Editing a nanobody against a Tautonia sigma 54 modulation protein

A strand offers backbone hydrogen bonds, while a nearby helix mixes acidic, basic and nonpolar side chains. How can one binder satisfy both? That is the problem posed by this site on the sigma 54 modulation protein / S30EA ribosomal protein from Tautonia.

Target sequence: MQLEIRHDRTPLDAKARDHIERRLGFALDRFSRRIDRVTVFLSDQNGPRGGQDLRCRVVVNLPAAEPVVVDATEAGLAPAIDRAAHRARHAVGSLLGRRRSYRPPD

Starting nanobody: QVQLQESGGGLVQAGGSLRLSCAASGRTLSNVIMGWFRQAPGKEREFVATVRFSNNFIVYADFVKGRFTLSRDNAKNMVYLQMNSLKPEDTAVYYCGANQRSDSLSNPSAFDYWGQGTQVTVSS

The predicted pose of the binder on its target:
């Protein structure tokens, strides 16, 4: 499983990078053999109003399935990362669960 | 406790390729994080790519943009950096680093062990 972090206009300090690495790594570790690449996109939403200024998009590429794309927008970078990681874990788990449980109609 | 030795640097034209190797010797833990950082003259050492050995979790710096590939030999304590589509701005001393004391994959301050460095020069 590979992780790449891309940021648009948001500087990415070492603390924020460490947080993303830990949260995405922890959230997706049990699927790591089924994941090719995870790309995290960070952007400032230019919201002049507080509350939802930072967006975190996570794209999970799997060699044997369609990509998973999730988003979170929050007032701060850490909560945006946390919610996006949670959504990615759930979406990947649901995708892989459906594929394993599928049986063709009799 | 851990000794790191880089090799594979050199002079290459823009668009070219190099493969860096790092051998670790000494007492490496199964959860070691190893990889590559670089330092251009007058700049701070910056993260390029690292891997956590316990689960093969690999991280890349933004500027890599798919041009570099980090790999390791499971039978040996070796990490490699395949560098393709090299640009003049990739010119730097490349250091192999190892972190055995924390979970950080990309913060240079968390890395305890460093090699001597290998020069990569990309001419236009």
């Amino acid at each position: 499983m590979q992780l790449e972090i891309r940021h648009d206009r948001t500087p990415l300090d070492a603390k924020a990078r460490d947080h993303i690495e830990r949260r995405l790594g922890f959230a997706l570790d049990r699927f790591s053999r089924r994941i090719d690449r995870v790309t995290v996109f960070l952007s400032d939403q230019n919201g002049p109003r507080g509350g939802q200024d930072l967006r975190c998009r996570v794209v999970v590429n799997l060699p044997a399935a369609e990509p998973v794309v999730v988003d979170a927008t929050e007032a701060g970078l850490a909560p945006a990362i946390d919610r996006a990681a949670h959504r990615a874990r759930h979406a990947v788990g649901s995708l892989l669960g459906r594929r394993r449980s599928y049986r063709p109609p009799d | 406790q851990v000794q790191l030795q880089e090799s594979g640097g050199g002079l290459v034209q823009a668009g070219g390729s190099l493969r860096l190797s790092c051998a670790a010797s000494g007492r490496t833990l199964s959860n070691v994080i190893m990889g590559w950082f670089r330092q251009a003259p007058g700049k701070e050492r910056e993260f390029v790519a690292t891997v956590r050995f316990s689960n093969n979790f690999i991280v890349y710096a933004d500027f890599v943009k798919g041009r570099f590939t980090l790999s390791r030999d499971n039978a040996k304590n070796m990490v490699y950096l395949q560098m393709n589509s090299l640009k003049p701005e990739d010119t730097a001393v490349y250091y192999c680093g190892a972190n055995q004391r924390s979970d950080s994959l990309s913060n240079p301050s968390a890395f305890d062990y460093w090699g001597q460095g290998t020069q990569v020069t990309v001419s236009s």

All structures and outcomes here are computed predictions, not laboratory measurements. Numbering runs sequentially along each chain and follows no antibody scheme. Edited residues always belong to the binder, and each mutant is compared with the parent sequence, the best design so far.

Q: In CDR3, Ser104 hydrogen-bonds to target Asp18, while Ser106 hydrogen-bonds to target Glu21 and touches Arg17. Do Ser104 to Asp and Ser106 to Gly compromise binding?

A: Yes, predicted binding is badly compromised, with no reliable placement of the binder. Aspartate may repel target Asp18, and glycine lacks serine's hydroxyl.

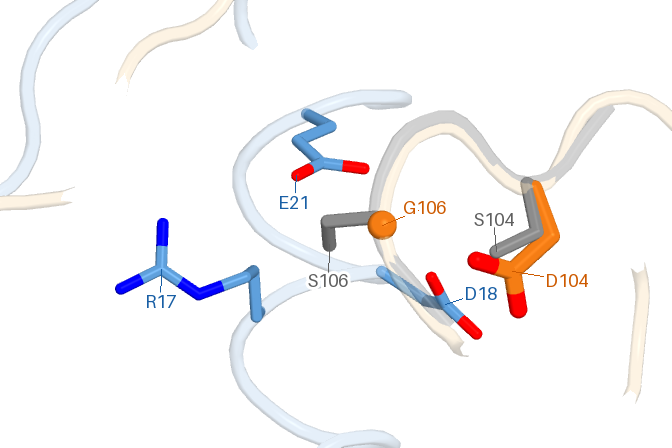
Ser104 to Asp and Ser106 to Gly overlaid on the parent pose, with old side chains gray, new ones orange, and target Arg17, Asp18 and Glu21 blue. In every panel, a dashed line is a polar contact in that particular model; the description keeps to bonds found in a majority of the models.

Q: Binder Asn107 rests against target Ala14. How do Ser106 to Glu and Asn107 to Asp change binding?

A: They sharply erode modelled binding, leaving the pose uncertain. Added acids probably sit poorly near target Asp18 and Glu21.

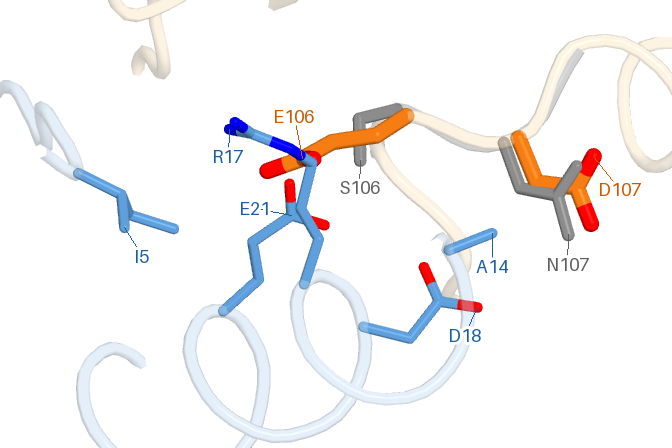
Ser106 to Glu and Asn107 to Asp on the parent pose, near target Ala14, Asp18 and Glu21.

Q: In CDR2, Phe57 touches target Met1, Leu3 and Gly25, and Val59 touches target Leu3 and Glu21. After Phe57 to Val and Val59 to Phe, does binding go down?

A: Yes, it is predicted to fall steeply, and no convincing complex emerges. The swap preserves overall hydrophobicity, suggesting that the placement of bulk matters.

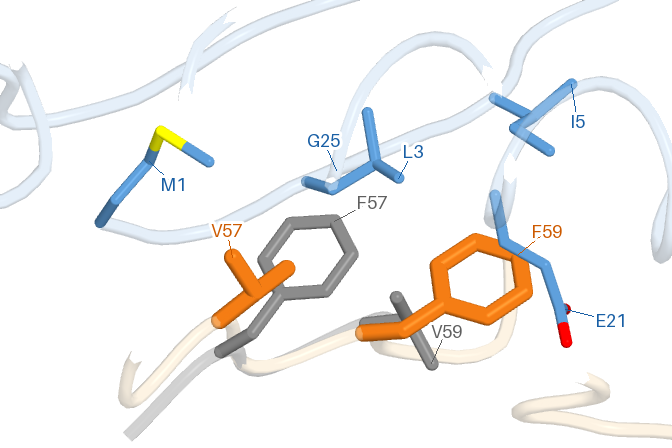
Phe57 to Val and Val59 to Phe beside target Met1, Leu3, Glu21 and Gly25.

Q: Asn55 in CDR2 hydrogen-bonds to target Asp29. Does Asn55 to His compromise binding?

A: Yes, severely in the prediction, which cannot place the binder reliably. The bulkier ring may fail to reproduce asparagine's bonding geometry.

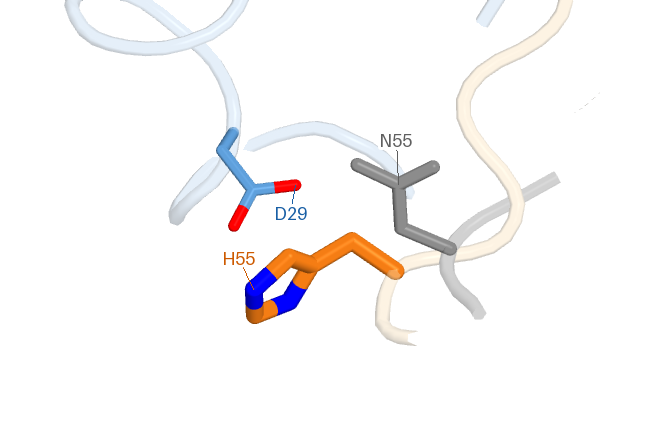
Asn55 to His beside target Asp29.

Q: Leu105 in CDR3 lies against target Glu21. What do Asn55 to Gln and Leu105 to Arg do to binding?

A: They greatly erode predicted binding and leave no trustworthy pose. The longer amide may overshoot target Asp29, or arginine may pack less well than leucine.

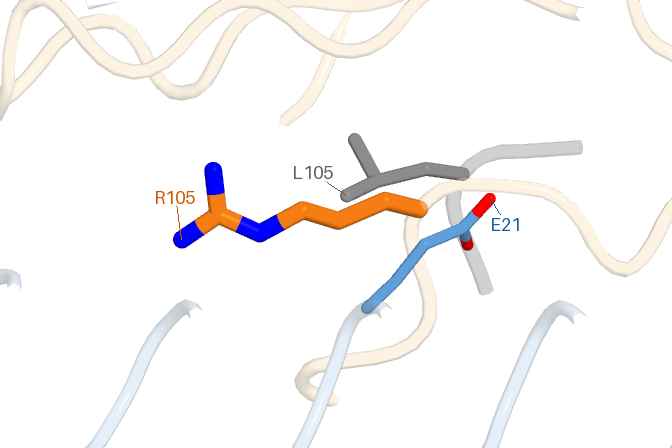
Leu105 to Arg beside target Glu21.

Q: Does binding drop after Ser104 to Phe, which removes the hydroxyl bonded to target Asp18?

A: No, computed binding stays about level. The ring lies against target Asp18 and Arg22, perhaps repaying the lost bond. Binder Asn107 leaves target Ala14, and binder Asp62 no longer sits near the like-charged target Glu4. The edit is not kept.

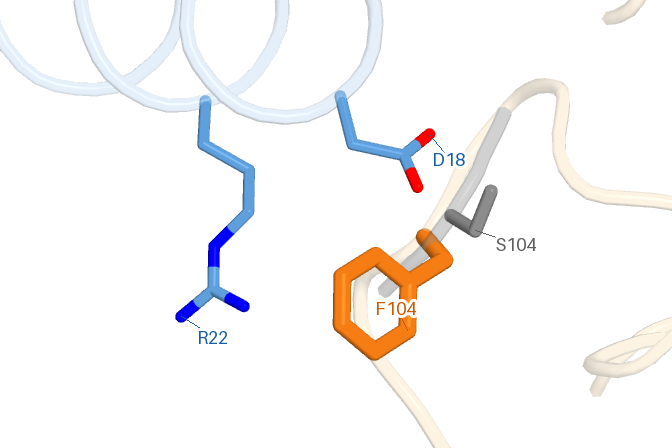
Ser104 to Phe beside target Asp18 and Arg22.

Q: Do Asn55 to Lys and Ser104 to Asn, replacing the partners of target Asp29 and Asp18, compromise binding?

A: Yes, modelled binding suffers heavily, and the arrangement becomes doubtful. Offering target Asp29 an opposite charge is apparently not enough, though either edit could be responsible.

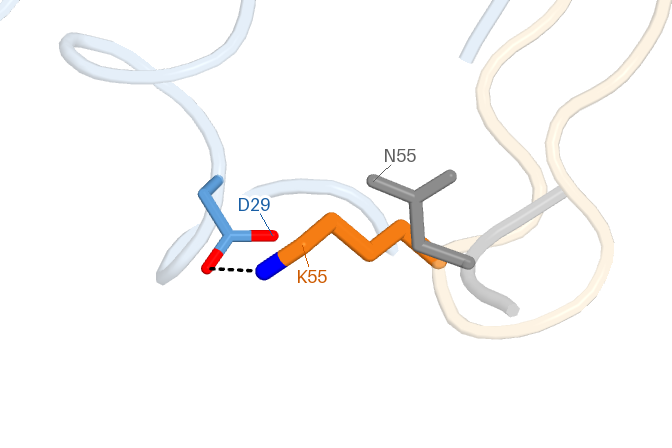
Asn55 to Lys beside target Asp29.

Q: Phe57 spans target Met1, Leu3 and Gly25, and Leu105 meets target Glu21. How do Phe57 to Tyr and Leu105 to Tyr change binding?

A: They boost predicted binding, and both enter the parent sequence. The tyrosines keep those contacts, and Tyr57 adds a hydrogen bond to the backbone of target Glu21. Binder Asp62 moves from target Glu4 and Arg6 to a hydrogen bond with His7 and a salt bridge with Arg17, while binder Tyr60 loses its backbone bond to target Leu3. The new polar contacts plausibly help, but neither edit can claim the gain alone.

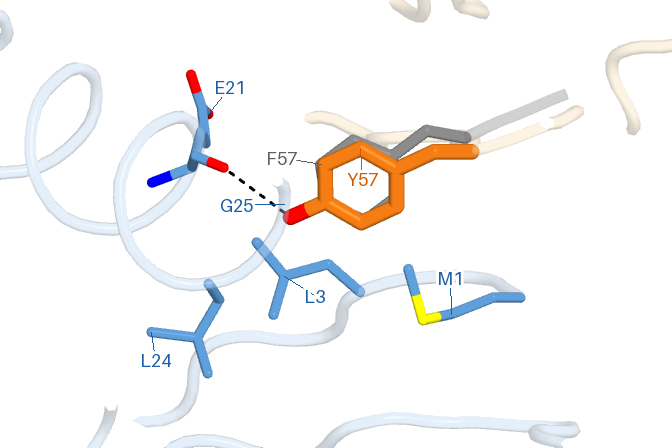
Phe57 to Tyr among target Met1, Leu3, Glu21, Leu24 and Gly25.

Q: Ser106 still hydrogen-bonds to target Glu21. After Ser106 to Arg, does binding go down?

A: Yes, far down in the model, with no dependable pose. Although its charge complements glutamate, arginine is probably too large here.

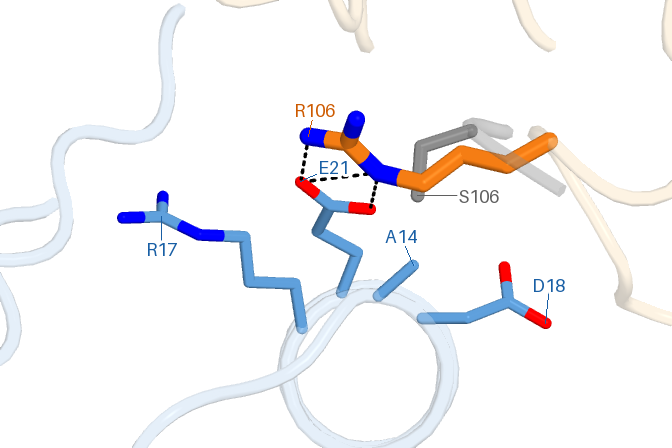
Ser106 to Arg near target Ala14, Arg17, Asp18 and Glu21.

Q: Asp103 in CDR3 only grazes target Arg22, and Ser104 bonds to target Asp18. Do Asp103 to Ala and Ser104 to His compromise binding?

A: They don't; they strengthen predicted binding, and both are carried forward. Ala103 remains peripheral, while His104 keeps the hydrogen bond and also presses against target Asp18 and Arg22. Histidine may unite serine's bonding with phenylalanine's packing, although removing the neighboring acid could also contribute.

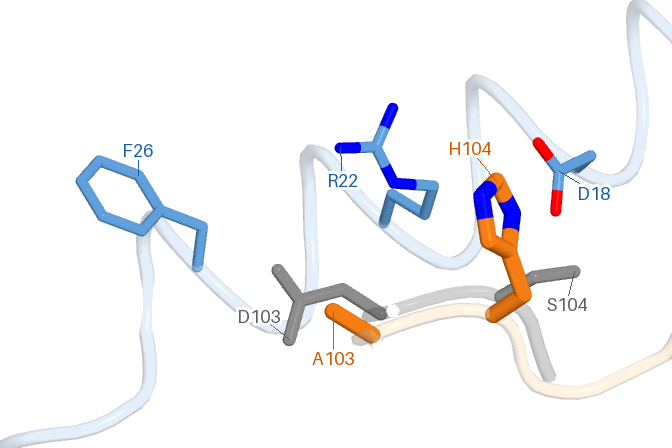
Asp103 to Ala and Ser104 to His near target Asp18, Arg22 and Phe26.

Q: Ile58 in CDR2 pairs its backbone with target Met1 and Leu3 and touches Gln2, while Val59 meets target Leu3 and Glu21. How do Ile58 to Met and Val59 to Asp affect binding?

A: They erode computed binding severely, and no credible complex forms. Aspartate is the likelier culprit, putting negative charge between a leucine and a glutamate.

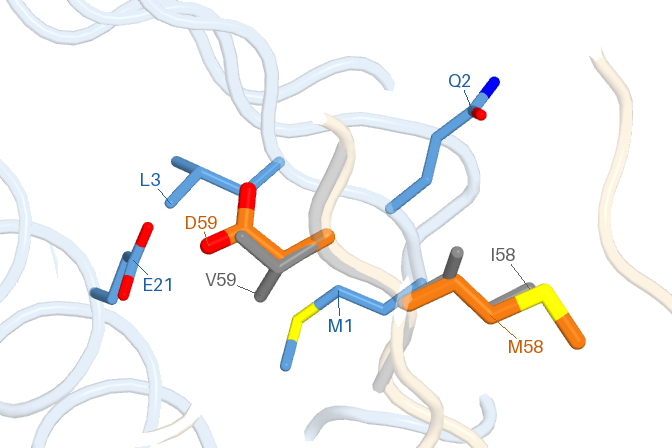
Ile58 to Met and Val59 to Asp on the parent pose, near target Met1, Gln2, Leu3 and Glu21.

Q: Val59 touches target Leu3 and Glu21, and His104 engages target Asp18 and Arg22. Does binding fall after Val59 to Arg and His104 to Lys?

A: Yes, predicted binding plunges, and the pose is unresolved. Arginine may crowd valine's space, and lysine may repel target Arg22.

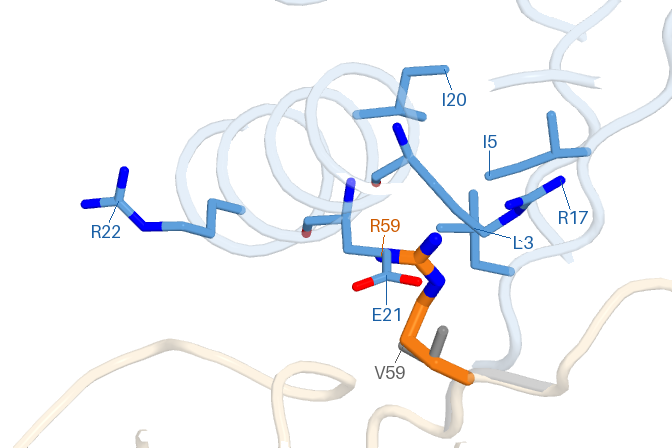
Val59 to Arg on the parent pose, near target Leu3, Ile5, Ile20 and Glu21.

Q: Tyr57 touches target Met1 and Leu3 and now hydrogen-bonds to the backbone of both Glu21 and Gly25. Does Tyr57 to Val compromise binding?

A: Yes, the expected loss is large, and the binder's placement becomes unclear. Valine has no hydroxyl and is probably too short to bridge strand and helix.

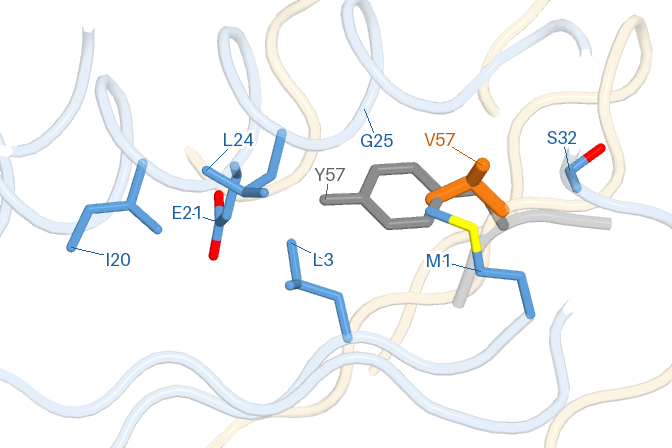
Tyr57 to Val among target Met1, Leu3, Glu21 and Gly25.

Q: How does binding change with Asn55 to Arg and Tyr57 to Phe, which replace side chains bonded to target Asp29 and the helix backbone?

A: Modelled binding erodes greatly, though a pose survives. Arg55 touches target Asp29 without the hydrogen bond and makes a backbone bond to Ser32. Phe57 still packs but loses both helix bonds, and binder Asp62 loses its bond to target His7. These missing bonds may together explain the decline.

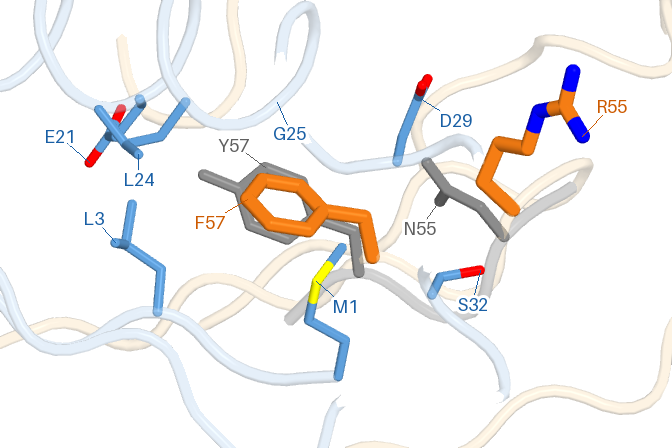
Asn55 to Arg and Tyr57 to Phe near target Leu3, Gly25, Asp29 and Ser32.

Q: Tyr57 and Tyr105 both contact target Glu21. After Tyr57 to Gly and Tyr105 to Ser, does binding go down?

A: Yes, it drops sharply in the prediction, with no settled pose. Removing both rings presumably sacrifices too much contact surface.

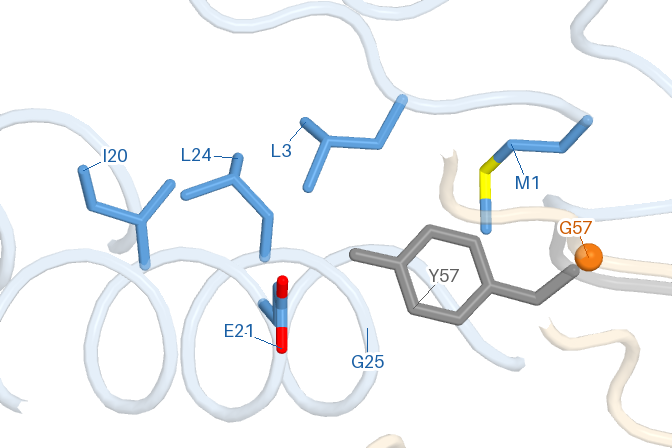
Tyr57 to Gly on the parent pose, near target Met1, Leu3, Glu21 and Gly25.

Q: Tyr57 links the target's strand and helix, and His104 bonds to target Asp18. Do Tyr57 to Asn and His104 to Asn compromise binding?

A: Yes, computed binding is far weaker, and the complex is uncertain. Small amides can form hydrogen bonds but probably lack the reach and surface of the rings.

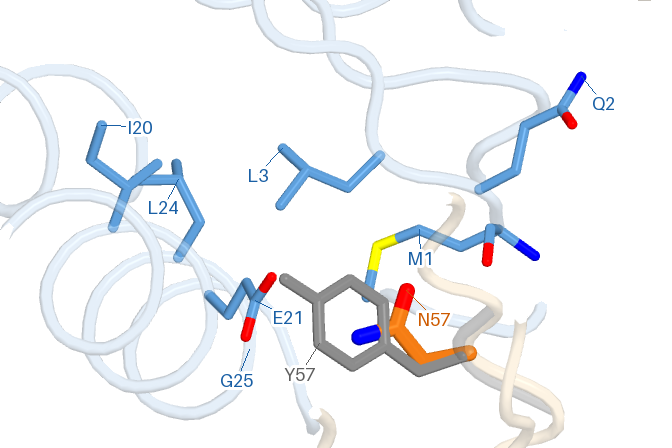
Tyr57 to Asn on the parent pose, near target Met1, Leu3, Glu21 and Gly25.

Q: Val59 nestles against target Leu3 and Glu21. What does Val59 to Trp do to binding?

A: It erodes predicted binding drastically, leaving no reliable fit. Tryptophan is also hydrophobic, so excess bulk is the likely cause.

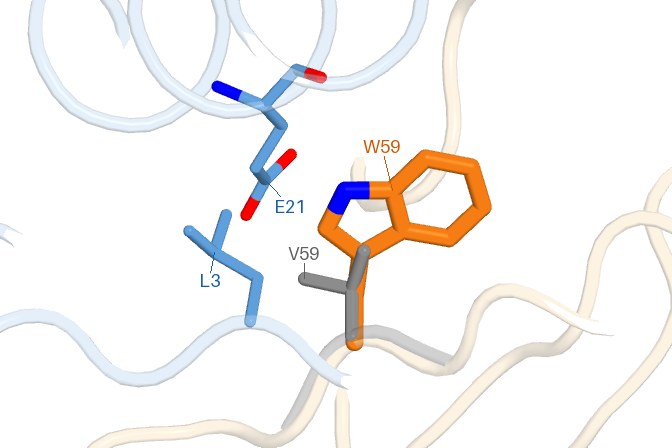
Val59 to Trp on the parent pose, beside target Leu3 and Glu21.

Q: Tyr105 leans on target Glu21, and Ser106 hydrogen-bonds to it. Does binding decline after Tyr105 to Val and Ser106 to Asn?

A: Yes, steeply in the model, which finds no secure pose. Valine may cover too little of the glutamate, or asparagine may not fit serine's space.

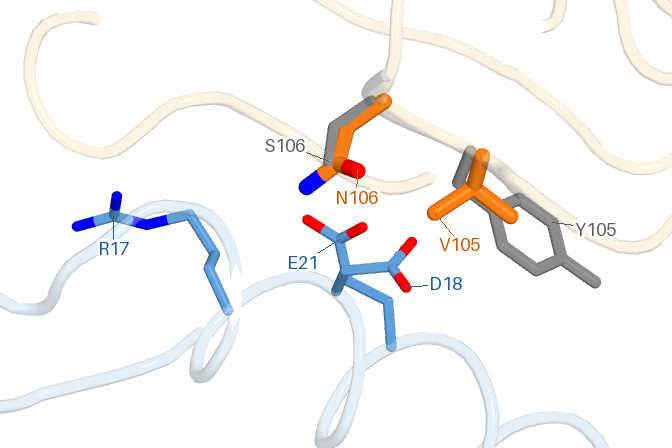
Tyr105 to Val and Ser106 to Asn on the parent pose, near target Arg17, Asp18 and Glu21.

Q: Ile58 makes backbone hydrogen bonds with target Met1 and Leu3 and rests on Gln2. Does Ile58 to Tyr compromise binding?

A: It doesn't; it strengthens predicted binding, and the edit is kept. Tyr58 has the same partners as isoleucine, so the contacts do not explain the gain.

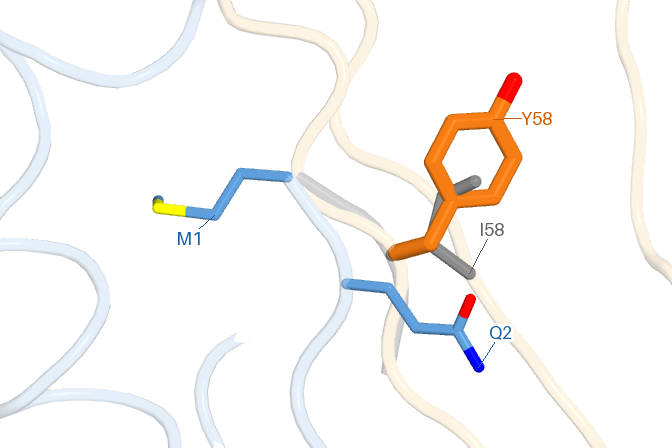
Ile58 to Tyr beside target Met1 and Gln2.

The best design overall carries Phe57 to Tyr, Ile58 to Tyr, Asp103 to Ala, Ser104 to His and Leu105 to Tyr. Its interface is confidently modelled, and its predicted binding is far better than the starting nanobody's.

Final sequence: QVQLQESGGGLVQAGGSLRLSCAASGRTLSNVIMGWFRQAPGKEREFVATVRFSNNYYVYADFVKGRFTLSRDNAKNMVYLQMNSLKPEDTAVYYCGANQRSAHYSNPSAFDYWGQGTQVTVSS

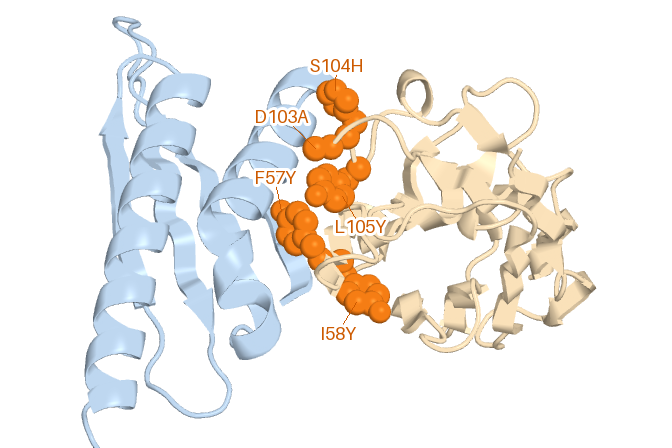
The final complex, with the target pale blue, the binder pale orange and the changed side chains as orange spheres.

The predictions favor a binder whose CDR2 pairs with the target's first strand, here through the backbones of Asn56 and Tyr58, with tyrosine preferred over isoleucine at 58. They favor an aromatic ring at binder position 57, probably tyrosine for its bonds to the helix backbone, a compact valine at 59, and asparagine at 55 facing target Asp29.

Along the helix, the favored CDR3 offers a hydrogen-bonding ring at 104 against target Asp18 and Arg22, then a large uncharged side chain at 105 and a small hydroxyl at 106 for target Glu21. The evidence for His104 and Tyr105 comes from paired edits. Framework Asp62 adds polar contacts with target His7 and Arg17.

The predictions argue against shrinking binder position 57, enlarging 59 or 106, and replacing Asn55. They also discourage relying on charge matching: despite the target's many charged residues, every mutant that introduces Asp, Glu, Lys or Arg fares far worse, although most carry a second edit as well.